# Designing a minibinder for a bacterial MPN domain

The target is a bacterial MPN domain-containing protein, possibly just one domain of it. Its binding site combines beta strands, a neighbouring helix and the surrounding loops.

Target sequence: MDTANALIERQIISIGTLNASLVHPREVFEPAIALRAAGIIAAHNHPSGNVEPSQDDLAITKRLAEAGKIMGIGLTDHVILGKNEFLSFKNKGLI

Starting binder, 87 residues: SSSFKEYRFRIKLPEGLSVDENLELIKNEFIEALEKEEDEEVKEKNARAIDIMLENLKEIMKKHNISVVNVIFNSKGLLIILYKKRQ

Predicted complex (target, then binder):
């Protein structure tokens, strides 16, 4: 859909395979600070289809939440996507 | 093998649109990103992700007047949505 009043900027960047253990908070917060964002929502996929958080998922979520509190750019939610289900860290009280 | 491209978009939302109209703008950009994916199983998972993330964003938009949305999306399932409030 085209809108006359929307400004849309698109950029394609080629990157390798990502998982929670390879994501550094600076990769999330660099664009968040530049935007002066009020908040962040993150999601990632478990290829197994199981949505149970790994220890790495728990650790990165905690790091993002803590950094967000310091910077005033809160982690609103982290969502794990599985085969036929999802897990919201916020809904589970894990953040 | 699957694509390693990261797709980003940034939308400056016009003033005066309803929450649903703003979500439709964002959804259309998600759909464009989804159409670049060749793997049908990944497309189905990403379509589910889009619906879940739009519902999440809808709740935020009900509470706040949002001016800009930045989305970082890749075919590997990492999705980051950044949002900015109007002043």
């Amino acid at each position: 859909m085209d809108t006359a009043n929307a400004l849309i900027e698109r950029q394609i960047i080629s990157i390798g395979t990502l998982n929670a253990s390879l994501v550094h908070p600076r990769e999330v917060f660099e664009p968040a600070i530049a935007l002066r964002a009020a908040g962040i929502i993150a999601a990632h996929n478990h290829p197994s289809g199981n949505v149970e958080p790994s220890q790495d998922d728990l650790a990165i979520t905690k790091r993002l939440a803590e950094a967000g509190k310091i910077m005033g750019i809160g982690l609103t939610d982290h969502v794990i996507l599985g085969k036929n289900e999802f897990l919201s860290f916020k809904n589970k009280g894990l953040i | 093998s699957s694509s390693f491209k990261e797709y980003r978009f940034r939308i400056k939302l016009p003033e005066g649109l309803s929450v649903d109209e703003n979500l439709e703008l964002i959804k259309n950009e998600f759909i464009e990103a989804l159409e670049k994916e060749e793997d049908e199983e990944v497309k189905e998972k990403n379509a589910r992700a889009i619906d879940i993330m739009l519902e999440n964003l809808k709740e935020i938009m009900k509470k706040h007047n949002i001016s800009v949305v930045n989305v970082i999306f890749n075919s590997k399932g990492l999705l980051i949505i950044l949002y900015k409030k109007r002043q």

All structures and binding outcomes here come from prediction rather than measurement. Each variant is made from, and compared with, the best design so far, called the template.

## Leu79Tyr

Problem: In what direction, if any, would Leu79Tyr move predicted binding?

Solution: Downward. In the binder's third strand, tyrosine keeps leucine's backbone hydrogen bond to target Ala43 and adds packing there. However, the binder shifts and its Val68 leaves target Leu35, suggesting that the larger ring fits awkwardly. Leucine stays.

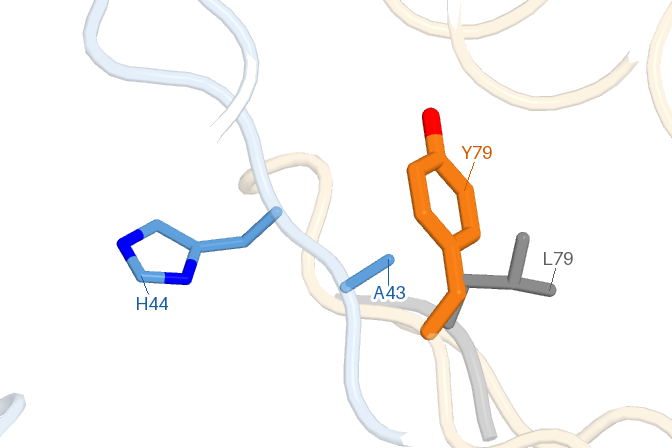
Leu79Tyr beside target Ala43 and His44, with the old side chain gray, the new one orange and target residues blue. In every panel, a dashed line is a polar contact in that particular model; the text goes by what most predictions agree on, which may be fewer bonds.

## Glu6Lys

Problem: Is Glu6Lys expected to increase affinity?

Solution: No; a large decrease is expected. Glu6, in the binder's first strand, pairs its backbone with target Ile13 and rests against it. Lysine holds no lasting contact and the binder moves, so the charge reversal may disturb strand pairing. Glutamate stays.

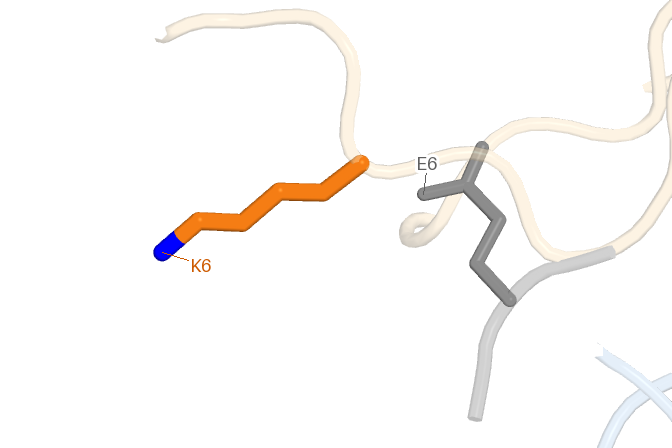
Glu6Lys, with the old binder overlaid on the new pose and no target residue near enough to draw.

## Gly77Ile

Problem: Briefly, what is the expected effect of Gly77Ile?

Solution: It is expected to diminish binding greatly. Gly77 begins the third strand, grazing target Ala43, His44 and Asn45. With isoleucine, the binder cannot be placed reliably. Crowding in this template is plausible, though no contacts confirm it. Glycine stays.

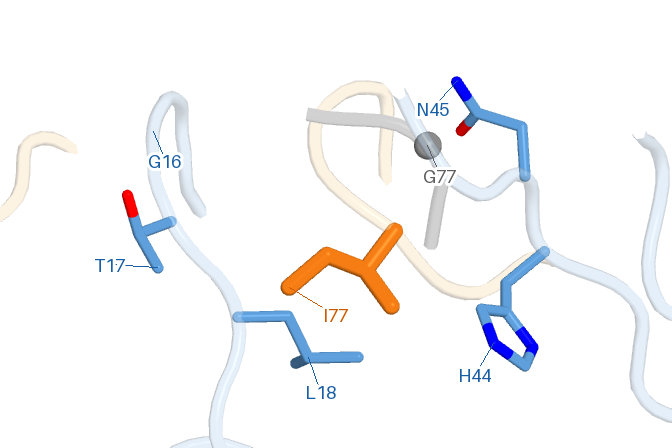
Gly77Ile near target Leu18, His44 and Asn45.

## Leu25Ile, Lys76Gln and Tyr83Met

Problem: Is predicted binding lost with these replacements?

Solution: Yes, it declines sharply. In the third strand, Met83 packs against target Ile40 and Ile41 but lacks tyrosine's hydrogen bonds to target Thr76 and the Ala38 backbone. Loop residue Gln76 reaches target Leu22 and Val23, while first-helix position 25 loses faint contact with the target's N-terminus. The binder shifts, and no single replacement can be blamed. The template stands.

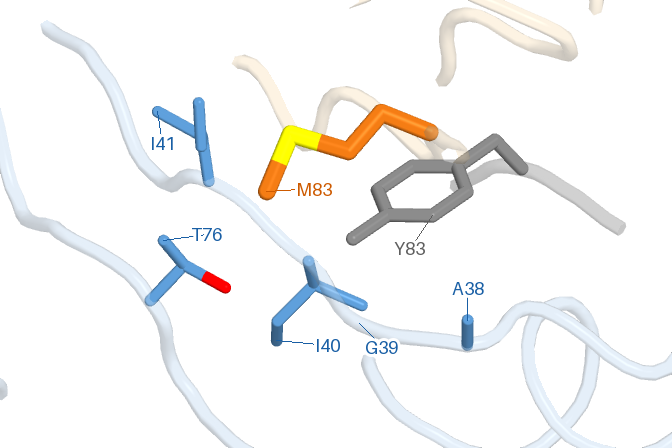
Tyr83Met among target Ala38, Gly39, Ile40, Ile41 and Thr76.

## Gly77Arg

Problem: Categorise the prediction for Gly77Arg: affinity-enhancing, affinity-reducing or affinity-neutral.

Solution: Strongly affinity-reducing, as modelled. Glycine's light contact with target Ala43 through Asn45 again gives way to an uncertain placement. Since hydrophobic and charged replacements fare alike, size or backbone flexibility may matter in this template, which is retained.

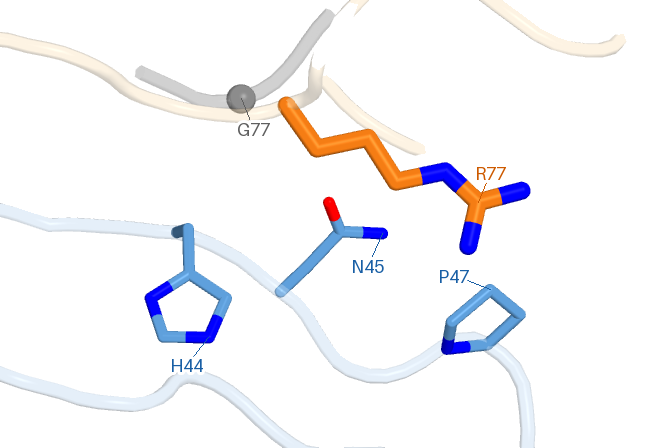
Gly77Arg near target His44, Asn45 and Pro47.

## Ile72Val

Problem: Which way, if any, would Ile72Val move predicted binding?

Solution: Steeply downward. Either side chain at this second-strand position only brushes target Pro31. The binder shifts, gaining contacts with target Leu22, Ala42 and Ala43 while losing Leu35. These contacts do not explain why removing a methyl group costs so much. Isoleucine stays.

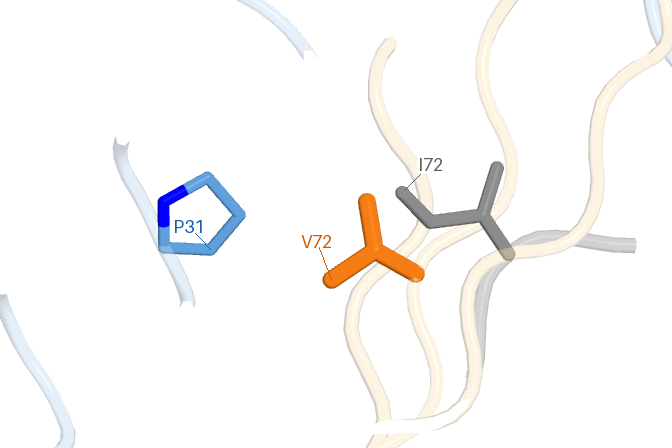
Ile72Val beside target Pro31.

## Glu32Lys

Problem: Is Glu32Lys expected to increase affinity?

Solution: No; a large decrease is expected. Glu32, on the binder's first helix, forms a salt bridge with target Arg10. Lysine leaves no dependable binding arrangement, plausibly because attraction becomes repulsion. Glutamate stays.

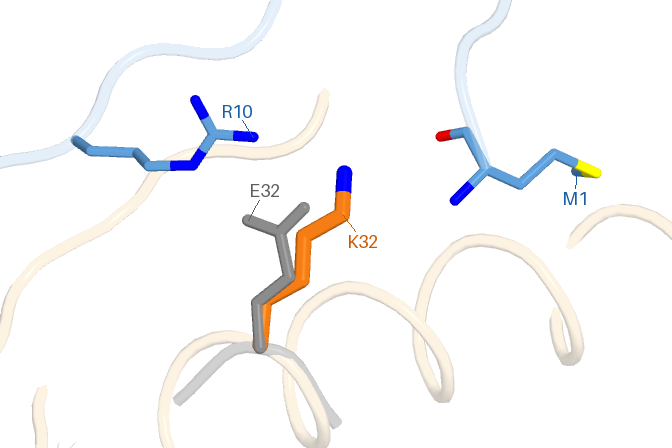
Glu32Lys, overlaid on the earlier pose, with target Met1 and Arg10.

## Lys12Tyr, Pro14Ala and Glu32Ile

Problem: In short, what effect are these replacements expected to have?

Solution: They are expected to diminish binding greatly. First-strand Lys12 only grazes target Ala6, whereas tyrosine packs against Ala6, Leu7, Glu9 and Leu35 and bonds to the Leu7 backbone. Binder loop position 14 remains unengaged. Ile32 touches target Arg10 but cannot form a salt bridge, a loss that, with the shifted pose, may outweigh the gains. The template stands.

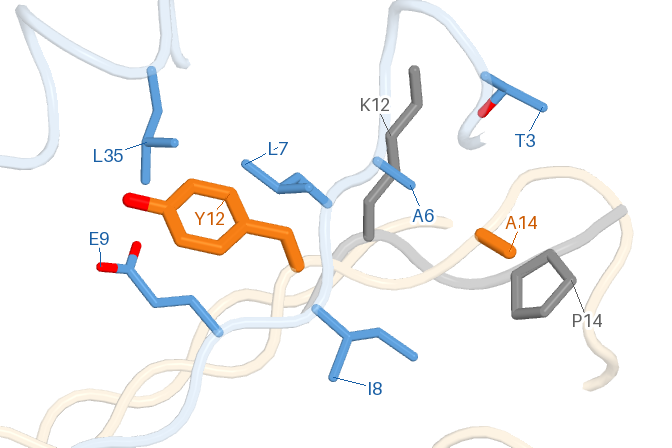
Lys12Tyr and Pro14Ala near target Ala6, Leu7, Glu9 and Leu35, with the old binder overlaid on the new pose.

## Lys84Leu

Problem: Is predicted binding lost with Lys84Leu?

Solution: No, a gain is predicted. Lysine, at the end of the third strand, only skims target Leu35 through Ala38. Leucine packs against target Gly39, Ile41 and Thr76 and takes over the backbone bonds to Ala38 and Gly39 from binder Tyr83, which now lies against the target helix.

This suggests that the strand pairing slides by one residue, seating hydrophobic side chains on both target strand and helix. This variant becomes the template.

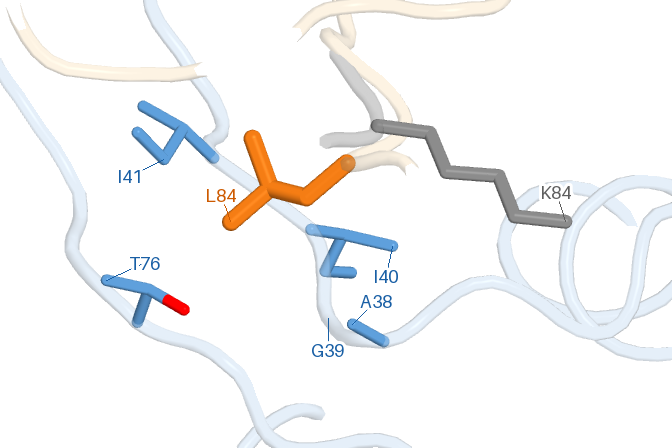
Lys84Leu near target Ala38, Gly39, Ile41 and Thr76, with the old binder overlaid on the new pose.

## Lys76Asp

Problem: Categorise the prediction for Lys76Asp: affinity-enhancing, affinity-reducing or affinity-neutral.

Solution: Strongly affinity-reducing, as computed. Loop residue Lys76 rests on target Leu18, whereas the shorter aspartate only brushes target Pro47. The binder's first strand also changes partners, its Arg8 pairing with target Ile13 instead of Gln11. That slippage may matter more than the local change. Lysine stays.

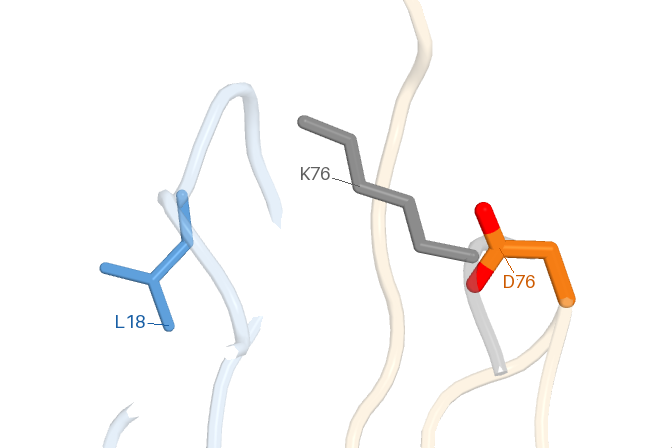
Lys76Asp beside target Leu18.

## Glu6Asp, Arg8Asn and Ile11Glu

Problem: In what direction, if any, would these replacements move predicted binding?

Solution: Far downward. All lie in the first strand. Positions 6 and 8 lose their backbone bonds to target Ile13 and Gln11, and neutral asparagine cannot reproduce arginine's salt bridge with target Glu27. Position 11 still grazes target Ile8. The strand appears to come unpaired, though individual effects are inseparable. The template stands.

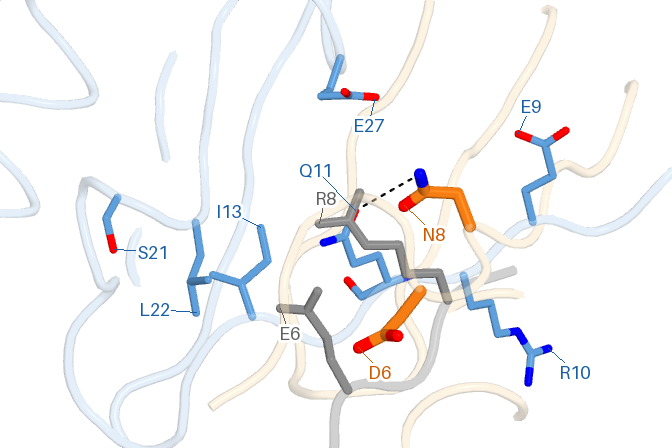
Arg8Asn and Glu6Asp near target Gln11, Ile13, Ser21 and Glu27.

## Glu6Met, Glu29Lys and Ile52Ala

Problem: Are these replacements expected to increase affinity?

Solution: No; essentially no change is expected. Met6 trades hydrogen bonds with target Ile13 and Ser21 for packing against Leu18 and Leu22. On the binder's helices, position 29 loses its salt bridge to target Arg10, and position 52 its faint contact with target Gly82 and Lys83. New hydrophobic contact in the shifted pose may offset these losses. The template stands.

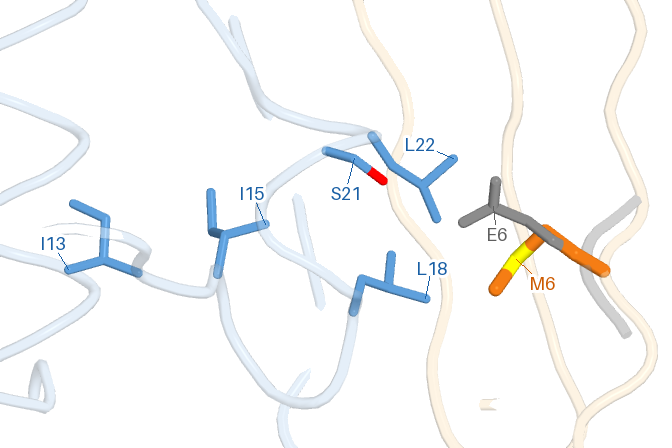
Glu6Met near target Ile13, Leu18, Ser21 and Leu22.

## Glu24Tyr, Tyr83Thr and Lys85Leu

Problem: Briefly, what is the expected effect of this combination?

Solution: It is expected to diminish binding greatly. Binder Tyr83 nestles against target Pro31, Ala32, Leu35 and Ile40 and hydrogen-bonds to the Val28 backbone. Threonine scarcely reaches target Gly39 and Ile40, and the binder shifts. Helix position 24 and loop position 85 lose only marginal contacts, making the missing ring the likeliest, though unproven, cause. The template stands.

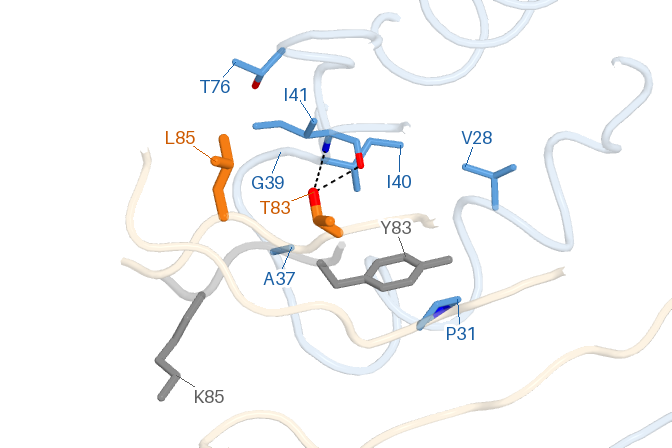
Tyr83Thr and Lys85Leu near target Val28, Pro31, Gly39 and Ile40.

## Glu6Asp, Glu29Arg and Leu57Asp

Problem: Is predicted binding lost with these replacements?

Solution: Yes, it declines. Asp6 touches target Leu22 instead of pairing with Ile13, and binder Arg29 loses glutamate's contacts with target Ile8 and Arg10. Second-helix position 57 gives up slight contact with target Ala43. Binder Arg8 also loses its bonds to target Gln11 and Glu27, so poorer pairing and charge matching may both contribute. The template stands.

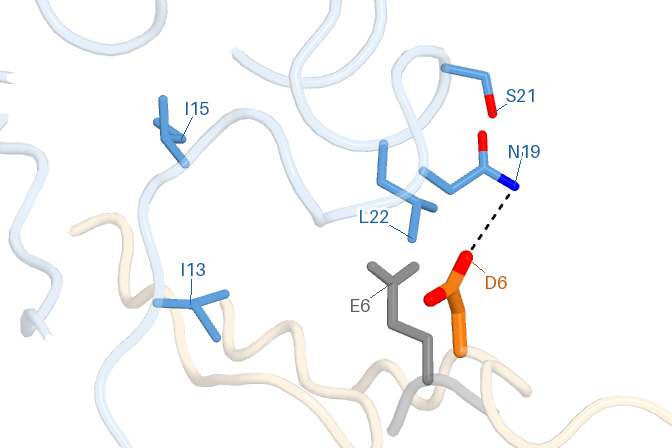
Glu6Asp near target Ile13, Ser21 and Leu22.

## Glu6Leu, Met53Gln and Leu78Phe

Problem: Categorise the prediction for this combination: affinity-enhancing, affinity-reducing or affinity-neutral.

Solution: Affinity-enhancing, as modelled. Leu6 keeps the backbone bond to target Ile13 and lays a hydrophobic side chain against Ile13 and Ile15. On the second helix, Gln53 exchanges methionine's packing against target His44, Asn45 and Leu81 for hydrogen bonds to Asn45 and the His46 backbone. Third-strand Phe78 preserves its backbone bonds to target Asn45 and adds packing against Asn45 and Leu81.

Each appears suited to its surroundings, but none earns the credit alone. This variant becomes the template.

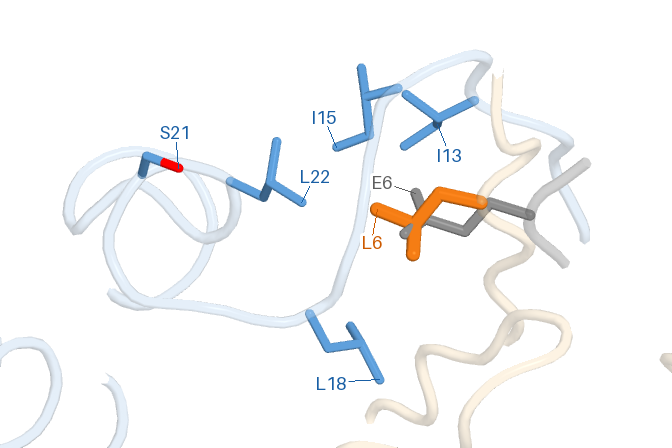
Glu6Leu near target Ile13, Ile15 and Ser21.

## Asn74Gln

Problem: Which way, if any, would Asn74Gln move predicted binding?

Solution: Sharply downward. Second-strand Asn74 has no lasting target contact, while the longer glutamine reaches target Leu22. Elsewhere, binder Gln53 loses target His46 and Gly82, and binder Ile52 loses target Lys83. These indirect losses may contribute, but hardly explain the size of the drop. Asparagine stays.

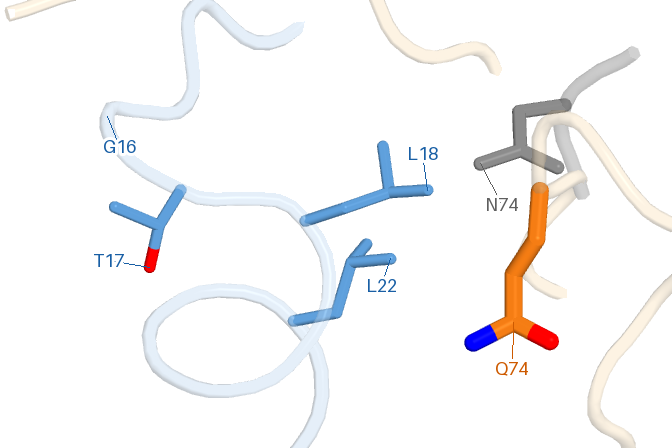
Asn74Gln near target Gly16, Thr17, Leu18 and Leu22.

## Phe4Asn, Lys76Asp and Gly77Arg

Problem: Are these replacements expected to increase affinity?

Solution: No; essentially no change is expected. Loop position 4 loses its backbone bond to target Ile15 and its packing against Thr17. Positions 76 and 77, previously marginal, now lean on target Pro47, and the Asp76 backbone bonds to target Asn45, perhaps compensating. Lys76Asp and Gly77Arg each lower predicted binding in earlier templates, so their effects seem to depend on context. The template stands.

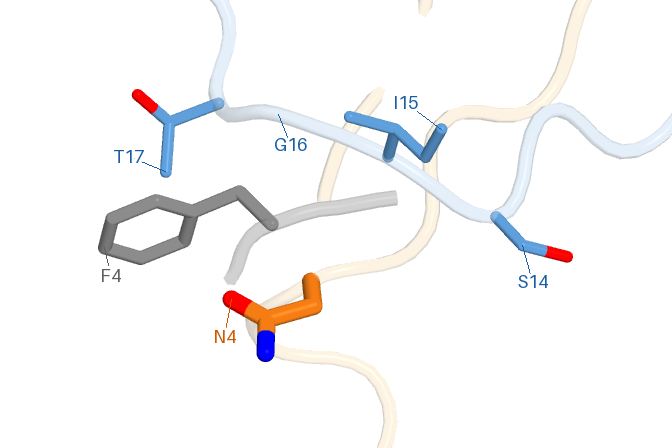
Phe4Asn near target Ser14, Ile15, Gly16 and Thr17.

## Leu6Phe, Tyr7Asp and Phe78Met

Problem: In short, what effect is this combination expected to have?

Solution: It is expected to diminish binding greatly. Phe6 touches target Ile13 without the backbone bond, and binder Asp7 retains little of tyrosine's contact with target Ile12. Met78 keeps its backbone bonds but loses packing against target Asn45 and Leu81. The binder shifts, probably reflecting a poorer fit along both strands. The template stands.

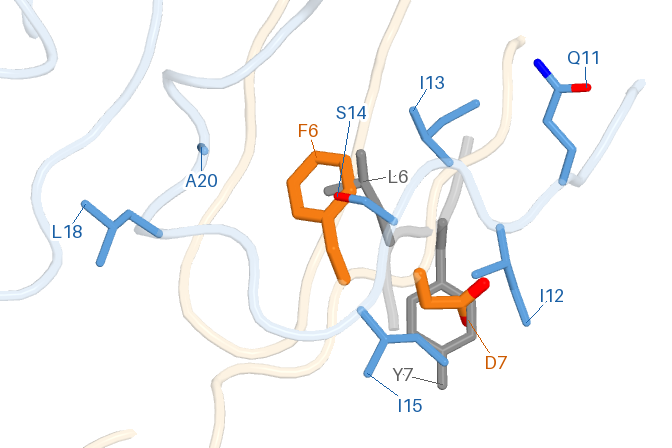
Leu6Phe and Tyr7Asp near target Ile12, Ile13 and Ile15.

## What this target wants

The best design carries Glu6Leu, Met53Gln, Leu78Phe and Lys84Leu. Its interface is confidently modelled, and its predicted binding is far better than at the start.

Final sequence: SSSFKLYRFRIKLPEGLSVDENLELIKNEFIEALEKEEDEEVKEKNARAIDIQLENLKEIMKKHNISVVNVIFNSKGFLIILYLKRQ

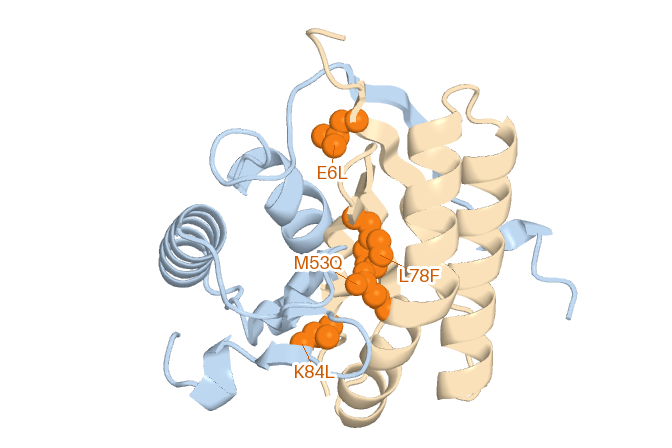
The final complex, with the target pale blue, the binder pale orange and side chains that differ from the start as orange spheres.

The predictions favor backbone pairing of the binder's first strand with target Gln11 through Ile15, and of its third strand with target Ala38 through Asn45. Hydrophobic binder side chains support this: leucine at 84, the only improvement isolated, along with leucine at 6, phenylalanine at 78 and tyrosine at 7 and 83. Favored polar partners are binder Gln53 for target Asn45 and His46, binder Arg8 for target Glu27, and acidic residues at 29 and 32 near target Arg10.

The predictions argue against lysine at 6 or 32, combinations that shrink Tyr83 or Arg8, and even the conservative Ile72Val and Asn74Gln. Replacements at 76 and 77 are risky and depend on context. A new contact is not enough in itself, especially when it comes at the expense of strand pairing.